The target is a biopterin-dependent aromatic amino acid hydroxylase family profile domain-containing protein from Nitrobacteraceae.

Target (residues unprefixed): MADNPFAEFSLERAIGLRWTLRDIQADRLELSPVSDEDLRVLVELGLIELHDDGPELTPSGAAVLSG

Starting antibody Fv (heavy chain H:, light chain L:, each numbered sequentially): VH: QVQLVQSGAEVKKPGSSVKVSCKASGGSISKRAISWVRQAPGQGLEWMGWISQKNGTTNYAQKFQGRVIITADESSNTAYMELNSLKSEDTAVYYCAKRQWIYYRDDGLSVALQFGIWGQGTMVTVSS VL: DIVLTQTPLSLPVSLGDQASISCRSSQSLVNSVGETELHWYLQKPGQSPKLLIYKVSNRFSGVPDRFSGSGSGTDFTLKISRVEAEDLGVYFCSQRVQGTFMTFGAGTKLELK

All structures and binding outcomes described here are computed predictions rather than measurements.

## Step 1: H:K31R, H:Y103F, H:R105H, H:S110H

Together, these substitutions are predicted to weaken binding, so the starting design remains the parent, the best design so far. In CDR-H1, H:R31 forms salt bridges with D27, D53 and E56, where lysine only grazed D27. In CDR-H3, H:F103 still lies against L50 and H51 but lacks tyrosine's hydrogen bond to the H51 backbone, and neither histidine holds a steady contact. H:V111 also loses its backbone hydrogen bond to D36. The losses appear to outweigh the added charge pairing.

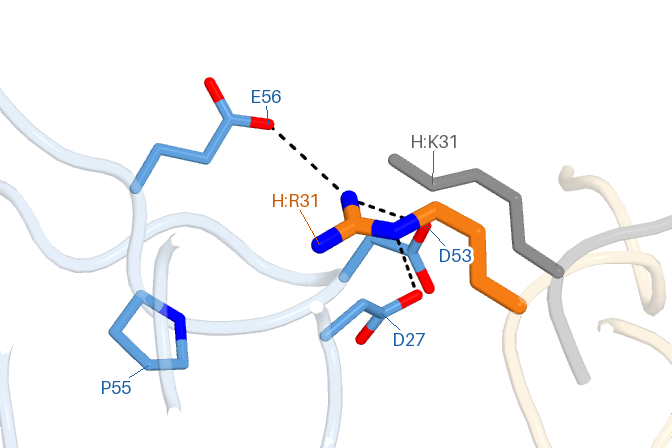
H:K31R near D27, D53 and E56, with the old side chain gray, the new one orange and target residues blue. Throughout, dashed lines are the polar contacts of just the one model drawn; the description keeps to bonds found in a majority of the models.

## Step 2: H:S110W

H:S110W is predicted to weaken binding and is dropped. The CDR-H3 serine only brushes D36. Tryptophan may be too bulky here, but the variant cannot be placed reliably on the target, so the cause is uncertain.

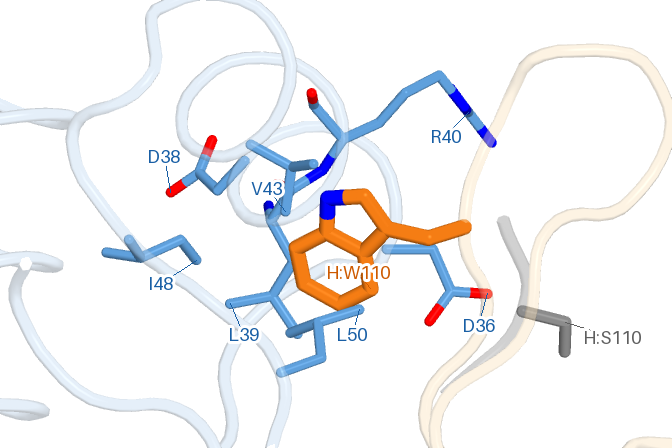
H:S110W overlaid on the parent's pose, near D36, L39 and R40.

## Step 3: H:R32H

With H:R32H, predicted binding is essentially unchanged, and the parent stays. Histidine rests against D53 in place of arginine's salt bridge. Meanwhile H:K54 pairs with D27, and L:N31 loses its packing against P33. The original salt bridge seems replaceable.

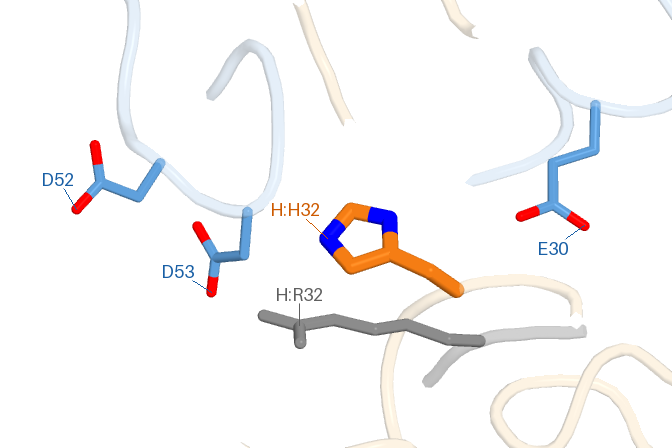
H:R32H beside E30, D52 and D53.

## Step 4: H:Y103G

Binding is predicted to weaken with H:Y103G, which is not kept. Glycine gives up the ring's contacts with L50 and H51 and the hydrogen bond to the H51 backbone. Neighboring H:Y104 now meets L50, apparently without making up the loss.

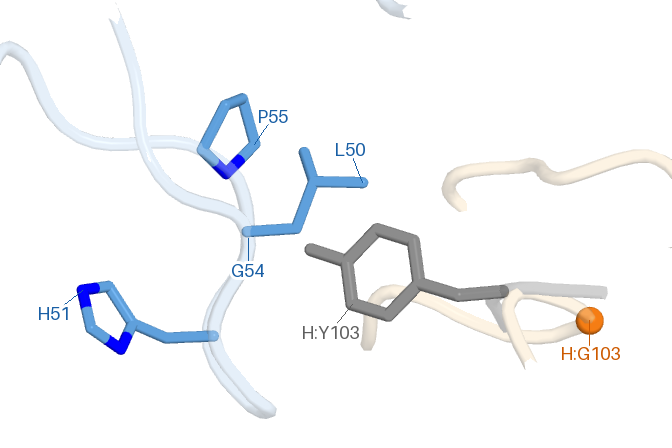
H:Y103G with L50, H51, G54 and P55.

## Step 5: H:S110T

H:S110T leaves predicted binding about level and is not adopted. Threonine, like serine, makes only marginal contact with D36, suggesting that another small hydroxyl side chain is tolerated but adds little.

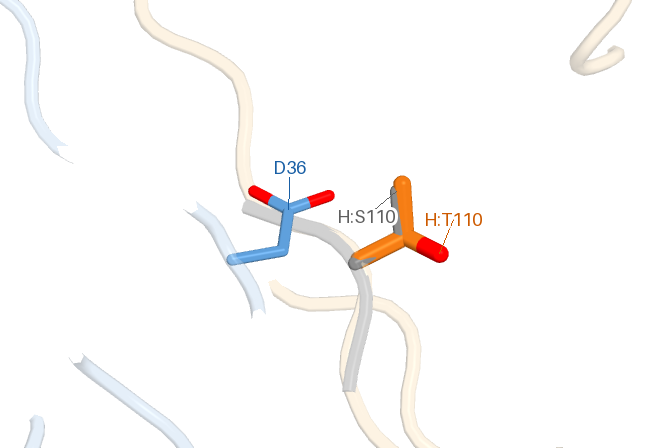
H:S110T next to D36.

## Step 6: H:R32H, H:S52L, H:N55Q, H:L113R

This set is predicted to strengthen binding, and all four substitutions enter the new parent. Previously unengaged CDR-H2 positions now reach the target: H:L52 lies against E30 and L31, and H:Q55 hydrogen-bonds to the D27 backbone. H:R113 exchanges leucine's contact with E30 for hydrogen bonds to the backbone of L29 and S32. H:H32 touches D53 without the former salt bridge and hydrogen-bonds to E30.

Broader engagement of the D27–S32 loop plausibly outweighs the losses, which include the salt bridge from H:R99 to E30. No single substitution can be credited, and H:R32H alone is neutral in step 3.

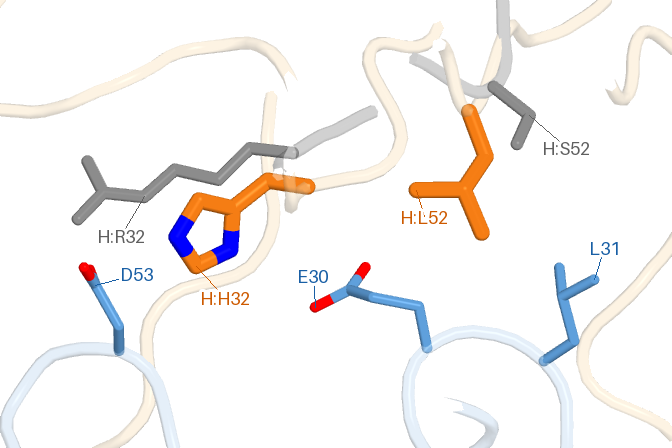
H:R32H and H:S52L with E30, L31 and D53.

## Step 7: H:Y103Q, H:L109S, L:S32G, L:E35I

The combination is predicted to weaken binding greatly and is discarded. H:Q103 retains L50 but releases H51. H:S109 scarcely reaches R40, whereas leucine covered L39, R40 and L50. In CDR-L1, L:G32 loses a faint contact with P33, and L:I35 removes a like charge near D36 at the cost of a hydrogen bond to that residue's backbone. Reduced hydrophobic coverage probably contributes, although the effects cannot be separated.

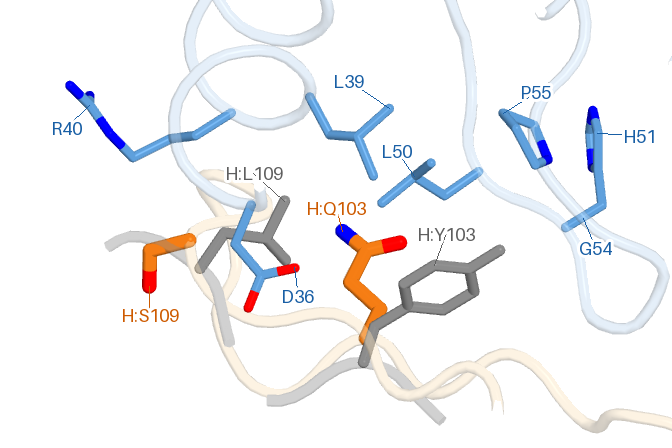
H:Y103Q and H:L109S near L39, R40, L50 and H51.

## Step 8: H:L109Y

H:L109Y is predicted to weaken binding sharply, leaving the parent in place. Tyrosine keeps the contact with R40 but loses L39 and L50, and the backbone hydrogen bond from H:A33 to E30 disappears. Compact, branched leucine seems to fit this hydrophobic patch better than a long, flat ring.

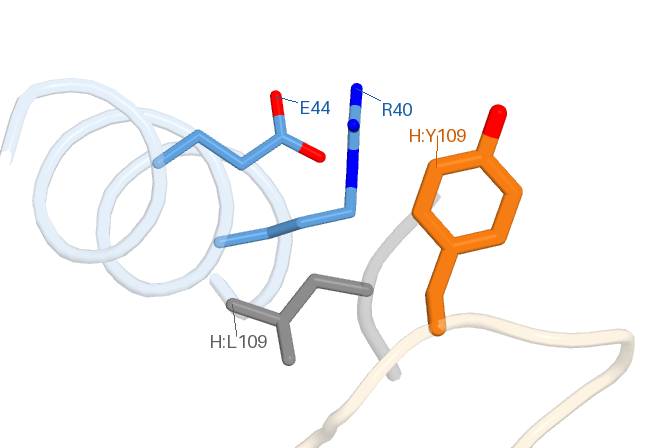
H:L109Y near R40 and E44, with the parent overlaid on the new pose.

## Step 9: H:Y103R

Weaker binding is predicted for H:Y103R, and it is set aside. Arginine reaches L50, presumably through its aliphatic stem, but neither packs against H51 nor bonds to its backbone. H:V111 also lets go of D36. A flexible hydrogen-bond donor appears insufficient to replace tyrosine.

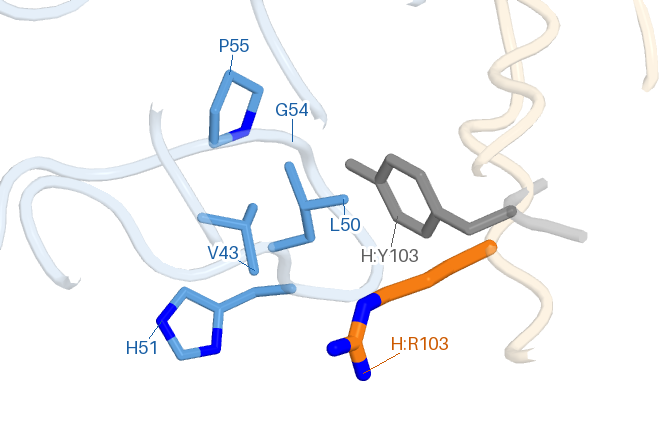
H:Y103R among V43, L50 and H51.

## Step 10: H:L52P, H:Y103V, H:S110N, L:N31S

These substitutions are predicted to weaken binding substantially, and none is retained. No dependable bound arrangement emerges, so the new contacts are unknown. In the parent, H:L52 covers E30 and L31 and H:Y103 holds L50 and H51, while the other positions are peripheral. Proline may distort CDR-H2, and valine lacks tyrosine's reach and hydroxyl.

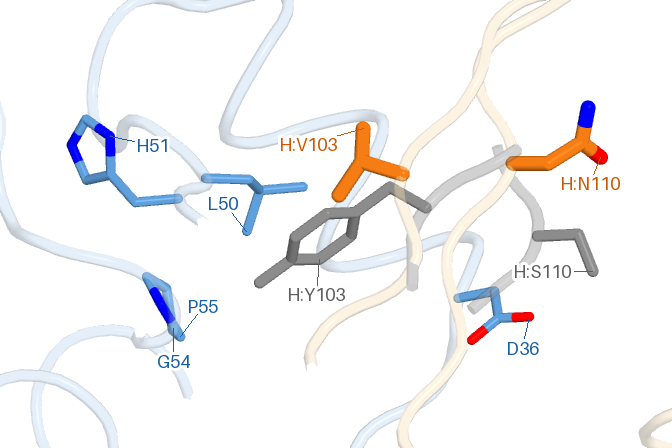
H:Y103V and H:S110N with D36, L50 and H51.

## Step 11: H:T57I, H:W101V, H:R105Y, H:S110N

Predicted binding weakens greatly with this set, so the parent stands. Of the replaced residues, only H:W101 is extensively engaged, spanning L29, V34, D53, G54 and P55. Valine is unlikely to fill that space, but the variant's placement is unresolved and the other substitutions may contribute.

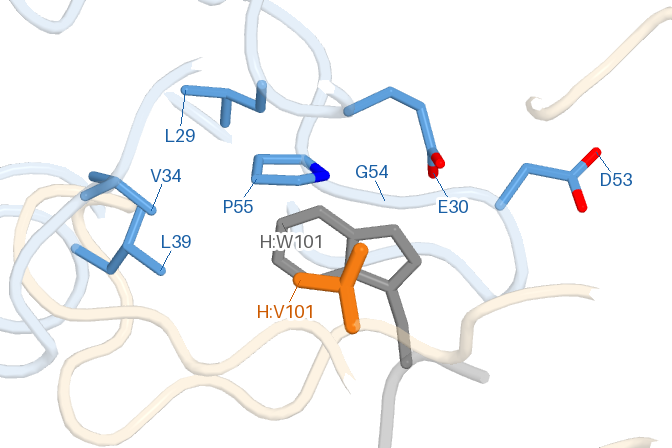
H:W101V overlaid on the parent's pose, among L29, V34, D53, G54 and P55.

## Step 12: H:L52I

H:L52I makes no appreciable difference to predicted binding, and leucine is kept. Isoleucine covers the same E30 and L31 surface, suggesting that either aliphatic shape serves. H:R99 regains its salt bridge to E30 without evident net benefit.

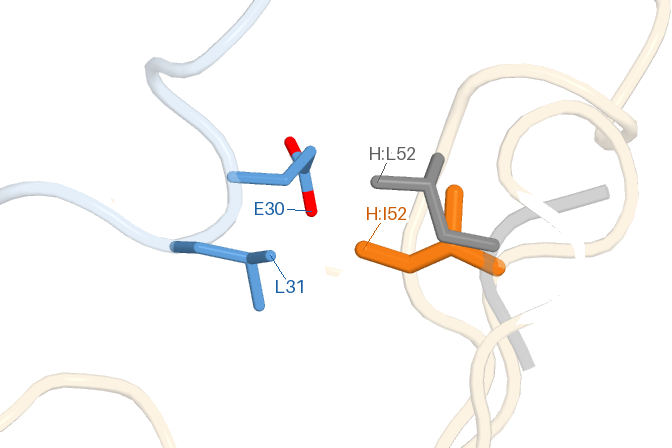
H:L52I beside E30 and L31.

## Step 13: H:Y103F

On its own, H:Y103F is predicted to weaken binding and is rejected. The ring stays against L50 and meets G54, but both the packing and the hydrogen bond with H51 are lost. Since the side chains differ only by a hydroxyl, that group probably secures the ring at H51.

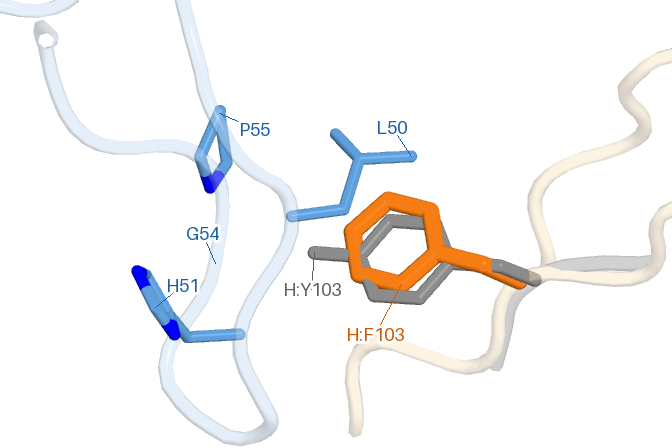
H:Y103F with L50, H51 and G54.

## Step 14: L:S32K

L:S32K is predicted to weaken binding and is not carried forward. Lysine, like serine, merely skims P33. Elsewhere, H:R99 gains contacts with E30 and H:W101 bonds to the D53 backbone, while some packing against S35, D36 and H51 is lost. These mixed changes offer no clear explanation.

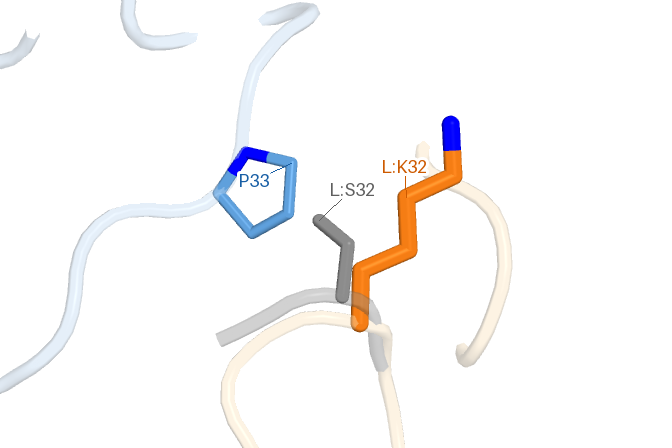
L:S32K next to P33.

## Step 15: L:V33F

The prediction for L:V33F is weaker binding, so valine stays. Both side chains lie along P33, V34 and S35, and the larger ring gains no new partner. Nearby L:E35 loses its contact with S35, which may reflect crowding, though the contacts do not settle the cause.

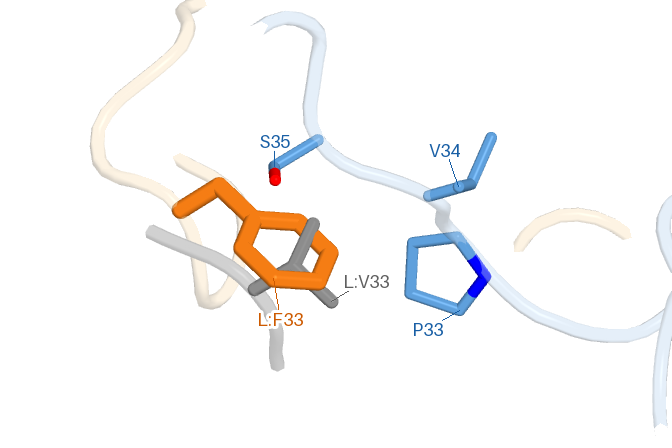
L:V33F alongside P33, V34 and S35.

## Step 16: H:K31Y, H:W50Y, H:L109Q, L:G99S

This group is predicted to weaken binding severely and is dropped. The modelled complex is too uncertain to assign contacts. In the parent, H:W50 rests on L31 and H:L109 on L39, R40 and L50, whereas H:K31 and L:G99 hardly engage. A smaller ring and a polar amide may cover those surfaces poorly, but neither effect is isolated.

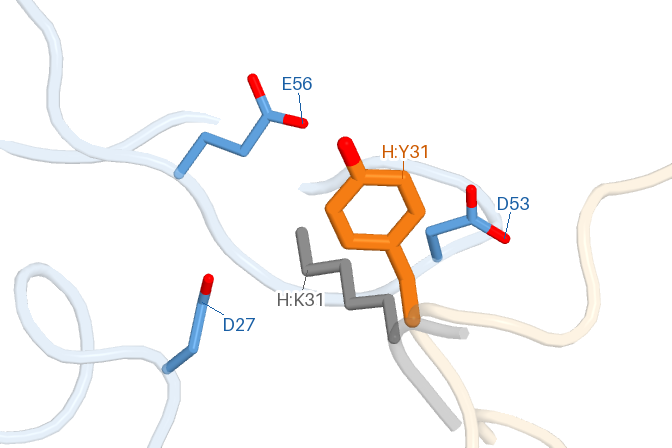
H:K31Y overlaid on the parent's pose, near D27, D53 and E56.

## Step 17: H:R99Q

H:R99Q is predicted to strengthen binding and joins the parent. The CDR-H3 arginine only grazed L29 and E30; glutamine sits against E30 and hydrogen-bonds to both its side chain and its backbone. H:H32 gains packing with E30, and H:W101 gains a hydrogen bond to it. The shorter, neutral amide appears to fit this acidic site better than the positive charge does.

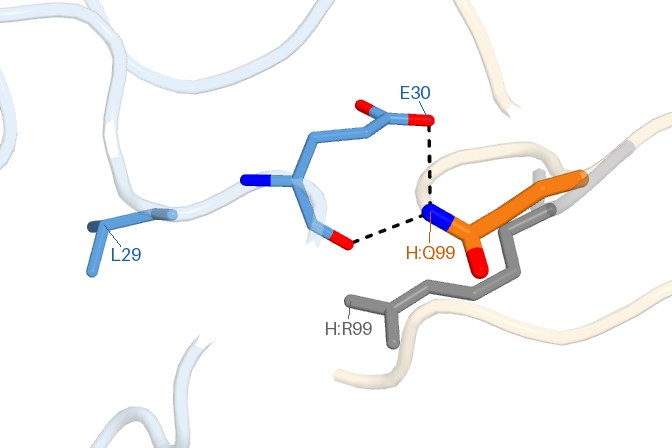
H:R99Q beside L29 and E30.

## Step 18: H:Y103Q

With H:Y103Q, binding is predicted to weaken greatly, and tyrosine is retained. Glutamine holds neither L50 nor the H51 backbone. H:I102 picks up L50, but H:H32 loses its packing with E30 and H:A33 its backbone hydrogen bond there. The tyrosine may therefore help seat the wider interface.

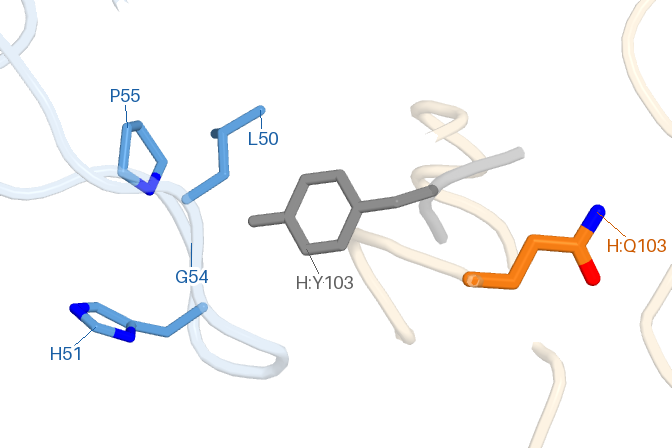
H:Y103Q with L50, H51, G54 and P55.

## Final design and target preferences

The best design comes from step 17 and carries H:R32H, H:S52L, H:N55Q, H:R99Q and H:L113R. It is predicted to bind far more strongly than the starting Fv, with a confidently modelled interface.

Final Fv: VH: QVQLVQSGAEVKKPGSSVKVSCKASGGSISKHAISWVRQAPGQGLEWMGWILQKQGTTNYAQKFQGRVIITADESSNTAYMELNSLKSEDTAVYYCAKQQWIYYRDDGLSVARQFGIWGQGTMVTVSS VL: DIVLTQTPLSLPVSLGDQASISCRSSQSLVNSVGETELHWYLQKPGQSPKLLIYKVSNRFSGVPDRFSGSGSGTDFTLKISRVEAEDLGVYFCSQRVQGTFMTFGAGTKLELK

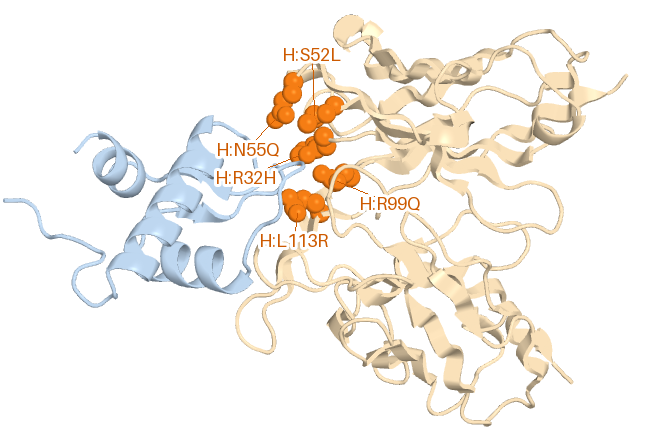
The final complex, with the target pale blue, the binder pale orange and side chains that differ from the start as orange spheres.

The predictions favor closely fitted CDR-H3 side chains around L39 and L50. H:Y103 supplies a ring for L50 and a hydroxyl for the H51 backbone; glycine, arginine, phenylalanine and glutamine each weaken predicted binding. Leucine is preferred at H:109, and H:W101 spans L29 and D53–P55, although its replacement is tested only in combination.

Along the D27–S32 loop, the predictions favor hydrogen bonding and aliphatic packing. Glutamine at H:99 has the most direct support. H:H32, H:Q55, H:R113 and H:L52 are supported as a group, with isoleucine equally acceptable at H:52. Near P33–D36, modest side chains are preferred: valine at L:33, serine at L:32, and serine or threonine at H:110.

The predictions argue against introducing large aromatic rings at H:109, H:110 or L:33, and against sacrificing packing or backbone hydrogen bonds for extra salt bridges, even on this acidic surface.